# Mutating a minibinder against a NUDIX hydrolase

The binder covers a patch of an Actinomycetes NUDIX hydrolase where exposed hydrophobic side chains on strands, loops and a helix lie among several arginines. Every structure and binding effect described here is computed, and none is measured.

Target sequence, possibly one domain of the enzyme: MKPHAEIDQVWPRDGHIRLVGHVHGMPAEGDWRMLVVRRARPDQRLEYPARVQGTRFESELPITDLLASERAALEEWDIHLTDGEVELRAGRQLDDIRGKKKIMVFPQQRVQDLSVRPYYTVKDNLSLECRTGAAL

Starting 72-residue binder: SMKEEALRIAIELLKLGNRRFRKGSIELFEKLKKGEITDEELVKKLVELAKKEGVSPLIARSLAHHFIVLAQ

The binder's fourth helix lies along target residues Ile97 to Pro107, its third meets Trp11, and its first reaches Val105 and Gln108. Each candidate is made from, and compared with, the best design so far, called the incumbent.

## H66W

Does the H66W candidate hold the target more tightly? Seemingly not; its predicted grip loosens greatly. Binder His66, in the fourth helix, nestles against target Val105, Phe106 and Pro107. With tryptophan there, the binder cannot be placed reliably, perhaps because this site needs histidine's compact, polar ring.

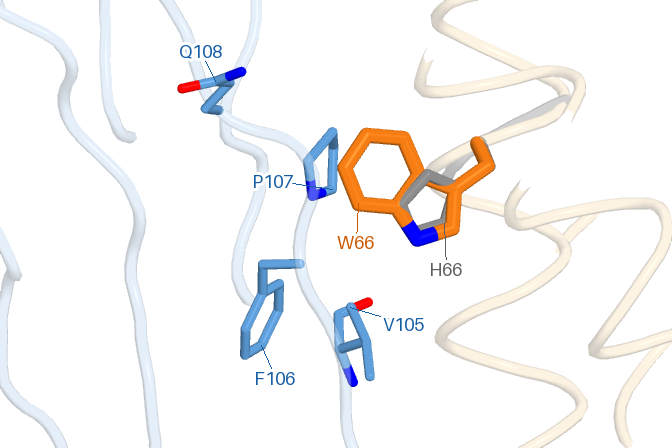
H66W overlaid on the incumbent's pose near target Val105 to Gln108, with the old side chain gray, the new one orange and target residues blue. Only one of the repeated predictions is pictured each time, with dashes for its possible hydrogen bonds; the text counts only contacts that most of the models share.

## H66W/Q72Y

In which direction does H66W/Q72Y shift affinity? Downward; predicted affinity drops steeply. Gln72, at the binder's tail, only grazes target Arg13 and Asp14. An aromatic ring there does not rescue Trp66, and the binding arrangement stays uncertain.

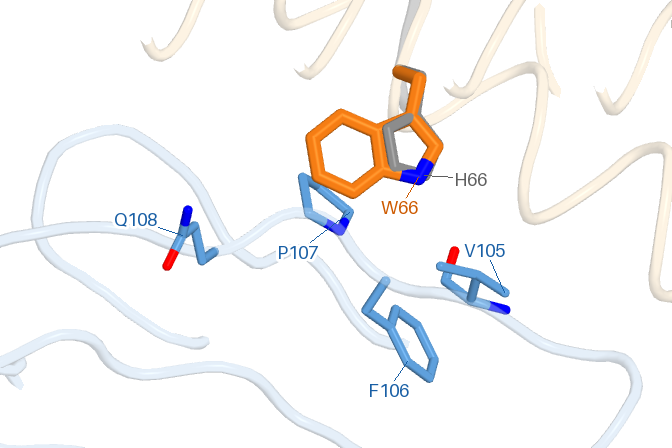
H66W from this pair, overlaid on the incumbent's pose near target Val105 to Gln108.

## E5A/E40R

What does E5A/E40R mean for binding? Predicted binding is much reduced. Binder Glu5, in the first helix, hydrogen-bonds to target Gln108, while Glu40, in the third, rests on target Trp11 and forms a salt bridge with Arg18. Alanine cannot make that hydrogen bond, and arginine would repel Arg18. Either could explain why no dependable pose emerges.

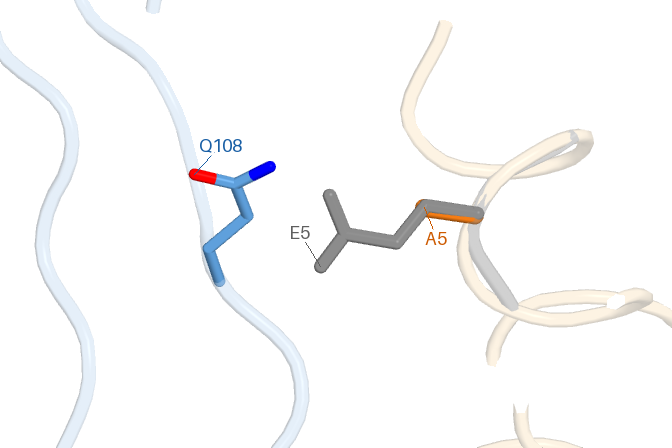
E5A overlaid on the incumbent's pose beside target Gln108.

## M2I

Does M2I favour binding or disfavour it? It is predicted to favour it. At the start of the binder's first helix, Met2 leans on target Gln109, whereas Ile2 meets Gln108 and Arg110. The stiffer, branched side chain may sit better against their nonpolar stems. Elsewhere, binder Leu58 reaches target Arg92, and binder Ser62 stops packing against Val105. This candidate becomes the incumbent.

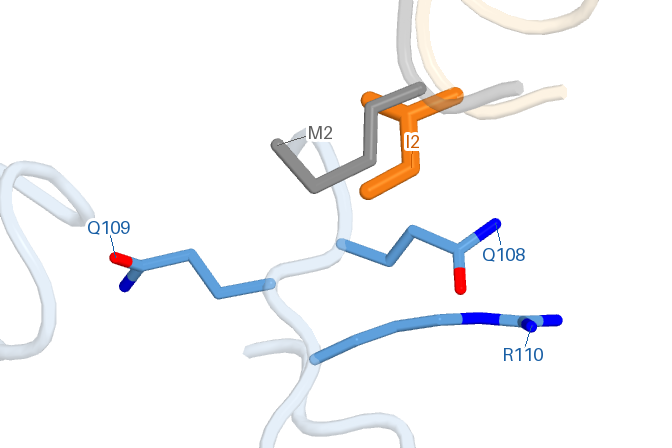
M2I beside target Gln108, Gln109 and Arg110.

## E5D/E40R

How does E5D/E40R alter the interaction? The modelled interaction is greatly diminished. In the incumbent, binder Glu5 bonds to target Gln108 and also pairs with Arg117. Aspartate keeps the charge but has less reach, while Arg40 again sets a positive charge against target Arg18. The complex is poorly defined, and the two effects cannot be separated.

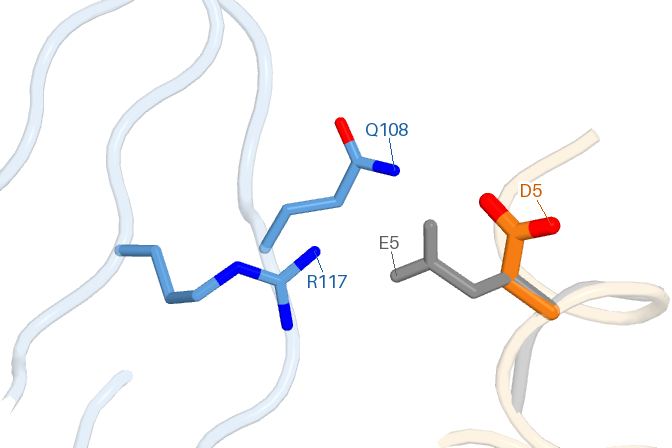
E5D overlaid on the incumbent's pose near target Gln108 and Arg117.

## I68R

Is it true that I68R would impair recognition of the target? True; recognition is predicted to suffer badly. Binder Ile68, late in the fourth helix, only brushes target Trp11, yet with arginine the binder finds no convincing position. So slight a contact hardly explains this, though extra positive charge facing an arginine-rich surface might.

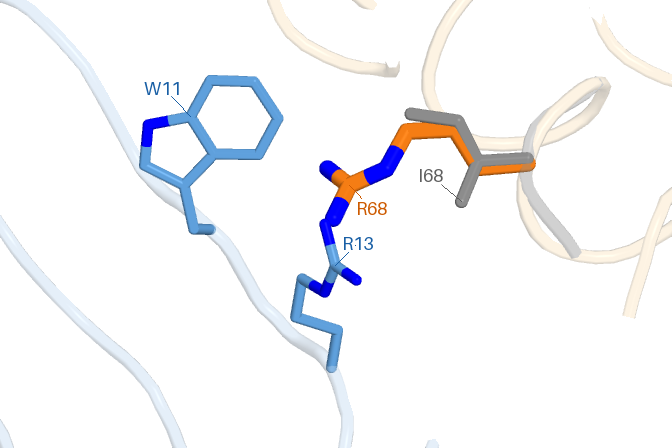
I68R overlaid on the incumbent's pose near target Trp11 and Arg13.

## E5I/R61L

Does E5I/R61L tighten the binder's hold? Seemingly not; the computed hold is far weaker. Binder Arg61, in the fourth helix, lies on target Met104, close to the like charge of Arg92. Leucine would remove that repulsion, but Ile5 gives up the polar bonds to target Gln108 and Arg117. The pose becomes unreliable, and neither mutation can be blamed alone.

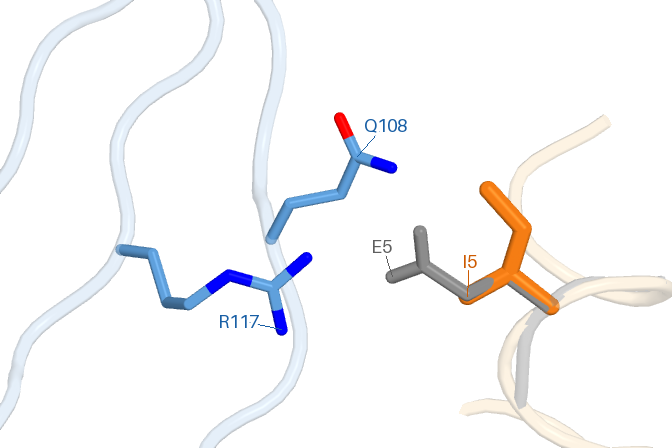
E5I overlaid on the incumbent's pose near target Gln108 and Arg117.

## I9M

Which way does I9M move affinity? Sharply downward, by prediction. Binder Ile9, in the first helix, presses against target Val105. Methionine is also hydrophobic, but leaves the placement in doubt, which suggests that isoleucine's short, branched shape matters here.

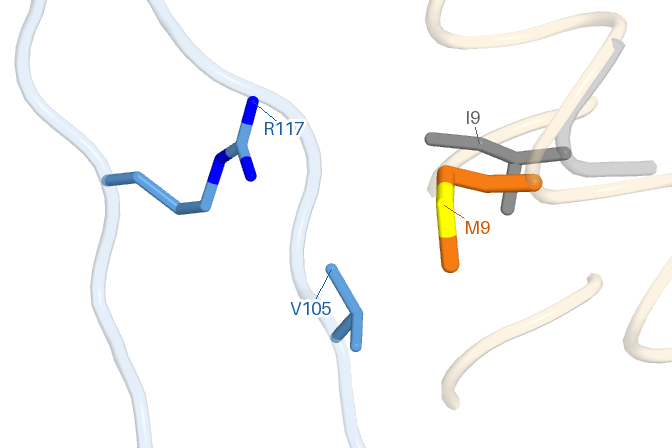
I9M near target Val105 and Arg117.

## I2S/L58W

What is the consequence of I2S/L58W? Binding is expected to fall heavily. Binder Leu58, early in the fourth helix, fits among target Arg92, Ile97, Lys100, Ile103 and Met104. Tryptophan may overfill that hollow, while serine offers little to replace Ile2 against target Gln108 and Arg110. Together they yield no trustworthy complex.

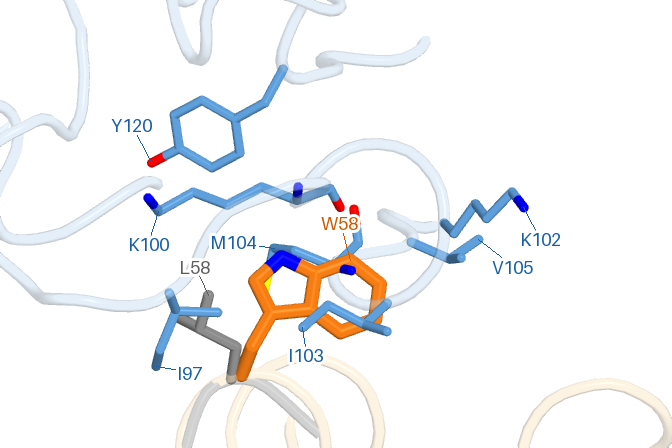
L58W overlaid on the incumbent's pose among target residues including Ile97, Lys100, Ile103 and Met104.

## E5V/V43A

Does E5V/V43A help binding or hinder it? It hinders predicted binding severely. Valine cannot reproduce binder Glu5's bonds to target Gln108 and Arg117, and alanine trims the third-helix Val43 that covers target Trp11. Either loss might account for the unsettled pose.

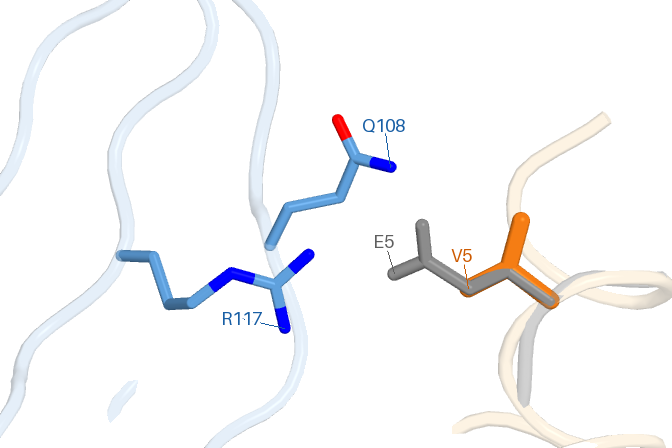
E5V overlaid on the incumbent's pose near target Gln108 and Arg117.

## I9W/H66L

What does I9W/H66L do to the interaction? It greatly weakens the predicted interaction. Binder Ile9 and His66 both touch target Val105, and His66 also meets Phe106 and Pro107. One mutation adds bulk and the other removes a polar ring, plausibly spoiling a close fit. No clear binding mode remains.

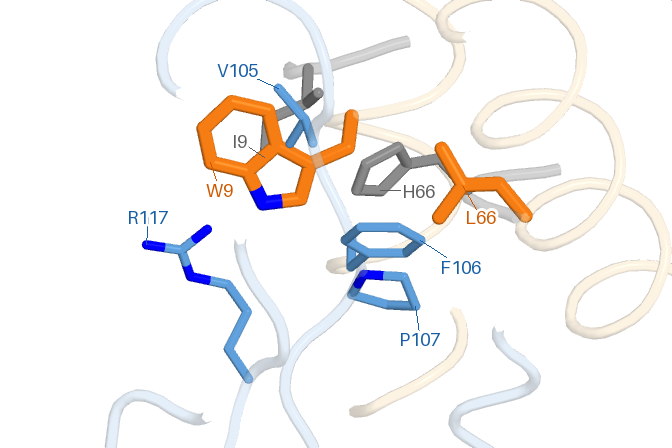
I9W and H66L near target Val105, Phe106, Pro107 and Arg117.

## V69K

Would V69K impair recognition? Yes, and markedly so in the model. Binder Val69, near the end of the fourth helix, sits against target Pro107. A long, charged lysine probably suits that nonpolar ring poorly, and the binder's position becomes uncertain.

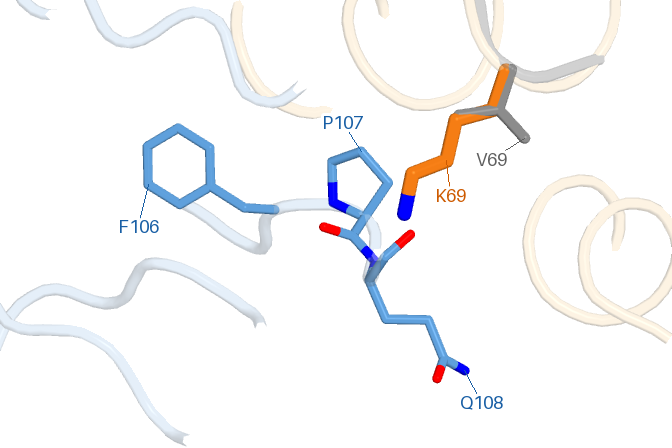
V69K overlaid on the incumbent's pose near target Phe106, Pro107 and Gln108.

## S56E/R61Y

Does the S56E/R61Y candidate grip more firmly? Seemingly not; its predicted grip is far looser. Ser56, in a binder loop, skims target Ile97 and Ile103, whereas Glu56 lies against Ile97. Tyr61 sheds arginine's repulsion with target Arg92, keeps Met104, adds Gln9 and Phe106, and hydrogen-bonds to the Val10 backbone. These gains do not explain the result, though a charge pressed against hydrophobic Ile97 may be costly.

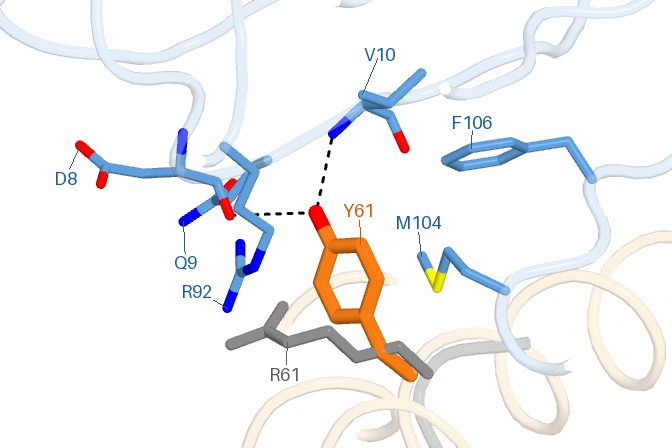
R61Y among target Asp8, Gln9, Val10, Arg92, Met104 and Phe106.

## E40L/L58W

Where does E40L/L58W take affinity? Downward; the expected drop is large. Leucine at binder position 40 could still cover target Trp11 but cannot pair with Arg18, and Trp58 may again crowd the hollow by target Ile97, Ile103 and Met104. No credible pose is found, and either mutation may be responsible.

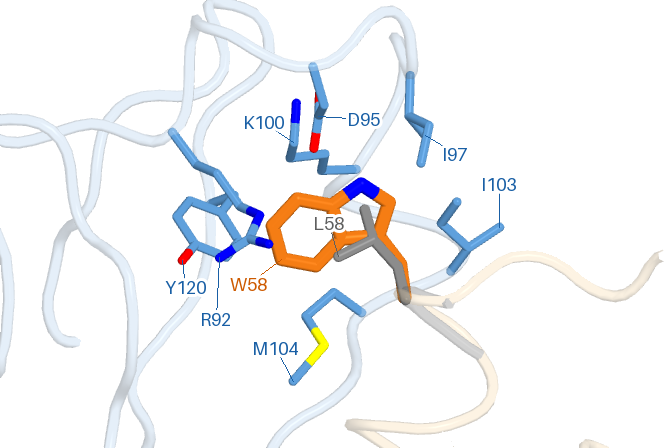
L58W overlaid on the incumbent's pose among target residues including Arg92, Ile97, Ile103 and Met104.

## R61E/I68R

What follows for binding from R61E/I68R? Predicted binding is enhanced. Binder Glu61 keeps the contact with target Met104 and turns the repulsion with Arg92 into a salt bridge. Arg68, replacing an isoleucine that hardly met the target, hydrogen-bonds to the target's Pro12 backbone and lies along Arg13. Binder Glu40 gains a salt bridge to Arg13, while Leu58 leaves Arg92.

I68R fared poorly alone, so the charge reversal at position 61 may be what makes it tolerable. Both mutations pass into the new incumbent.

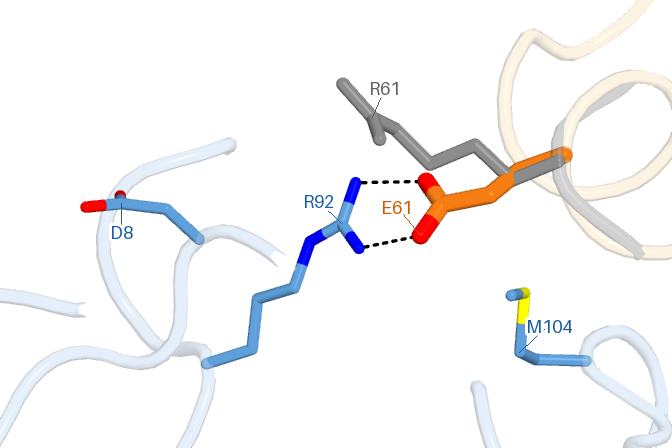
R61E near target Asp8, Arg92 and Met104.

## R68I

Does R68I favour binding or disfavour it? Neither, it seems; predicted binding is about the same. Restoring isoleucine to the binder trades the bond to target Pro12 for glancing contact with Trp11 and Arg13. Binder Glu40 loses its bridge to Arg13, while Glu5 and Ser62 gain packing against target Gln108 and Val105, respectively. With Arg68 dispensable, R61E appears to account for the preceding gain. The incumbent stays, keeping Arg68.

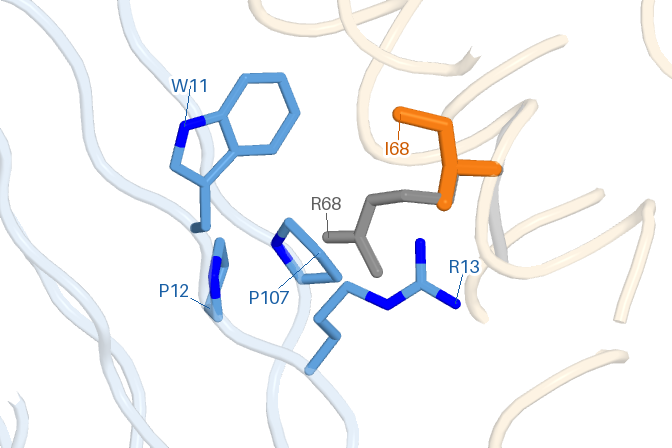
R68I near target Trp11, Pro12, Arg13 and Pro107.

## L13N/L16K

How does L13N/L16K change the interaction? The computed interaction is enhanced. In the binder's first helix, Leu13 only just reaches target Ile103, and Leu16 makes no lasting contact. Neither polar replacement engages the target consistently, but binder Ile59 now packs against Ile103. The benefit may be indirect, through a small adjustment of the helices, and neither mutation can take sole credit. Both are kept.

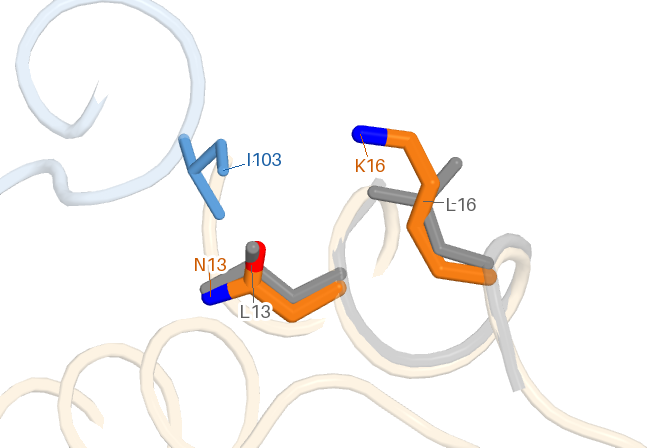
L13N and L16K with target Ile103.

## What the target asks of a binder

The best design combines M2I/L13N/L16K/R61E/I68R. It is predicted to bind far better than the starting design, with a confidently modelled interface.

Its sequence: SIKEEALRIAIENLKKGNRRFRKGSIELFEKLKKGEITDEELVKKLVELAKKEGVSPLIAESLAHHFRVLAQ

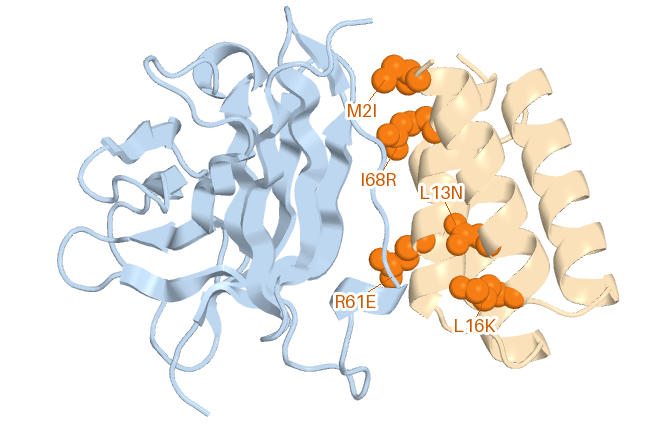
The final complex, with the target pale blue, the binder pale orange and side chains that differ from the start as orange spheres.

The predictions favour a closely fitted fourth helix. Binder Pro57, Leu58 and Ile59 cover the hydrophobic patch around target Ile97, Ile103 and Met104. Ser62 and His65 hydrogen-bond to the backbones of target Val105 and Val10, while His65, His66 and Val69 surround Pro107. Beside this helix, branched side chains suit the binder: Ile2 against target Gln108 and Arg110, Ile9 against Val105, and Val43 against Trp11.

They also favour acidic residues opposite the target's arginines: binder Glu61 at Arg92, Glu5 at Arg117, and Asp39 and Glu40 at Arg13. The evidence is clearest for Glu61, since positions 5 and 40 change only alongside other mutations. Polar residues serve at binder positions 13 and 16 as a pair, and position 68 accepts isoleucine or arginine once Glu61 is present.

The predictions count against tryptophan at binder position 66, methionine at 9, lysine at 69, and arginine at 68 while Arg61 remains. Less certainly, they also discourage extra bulk at 58 and replacing Glu5 or Glu40.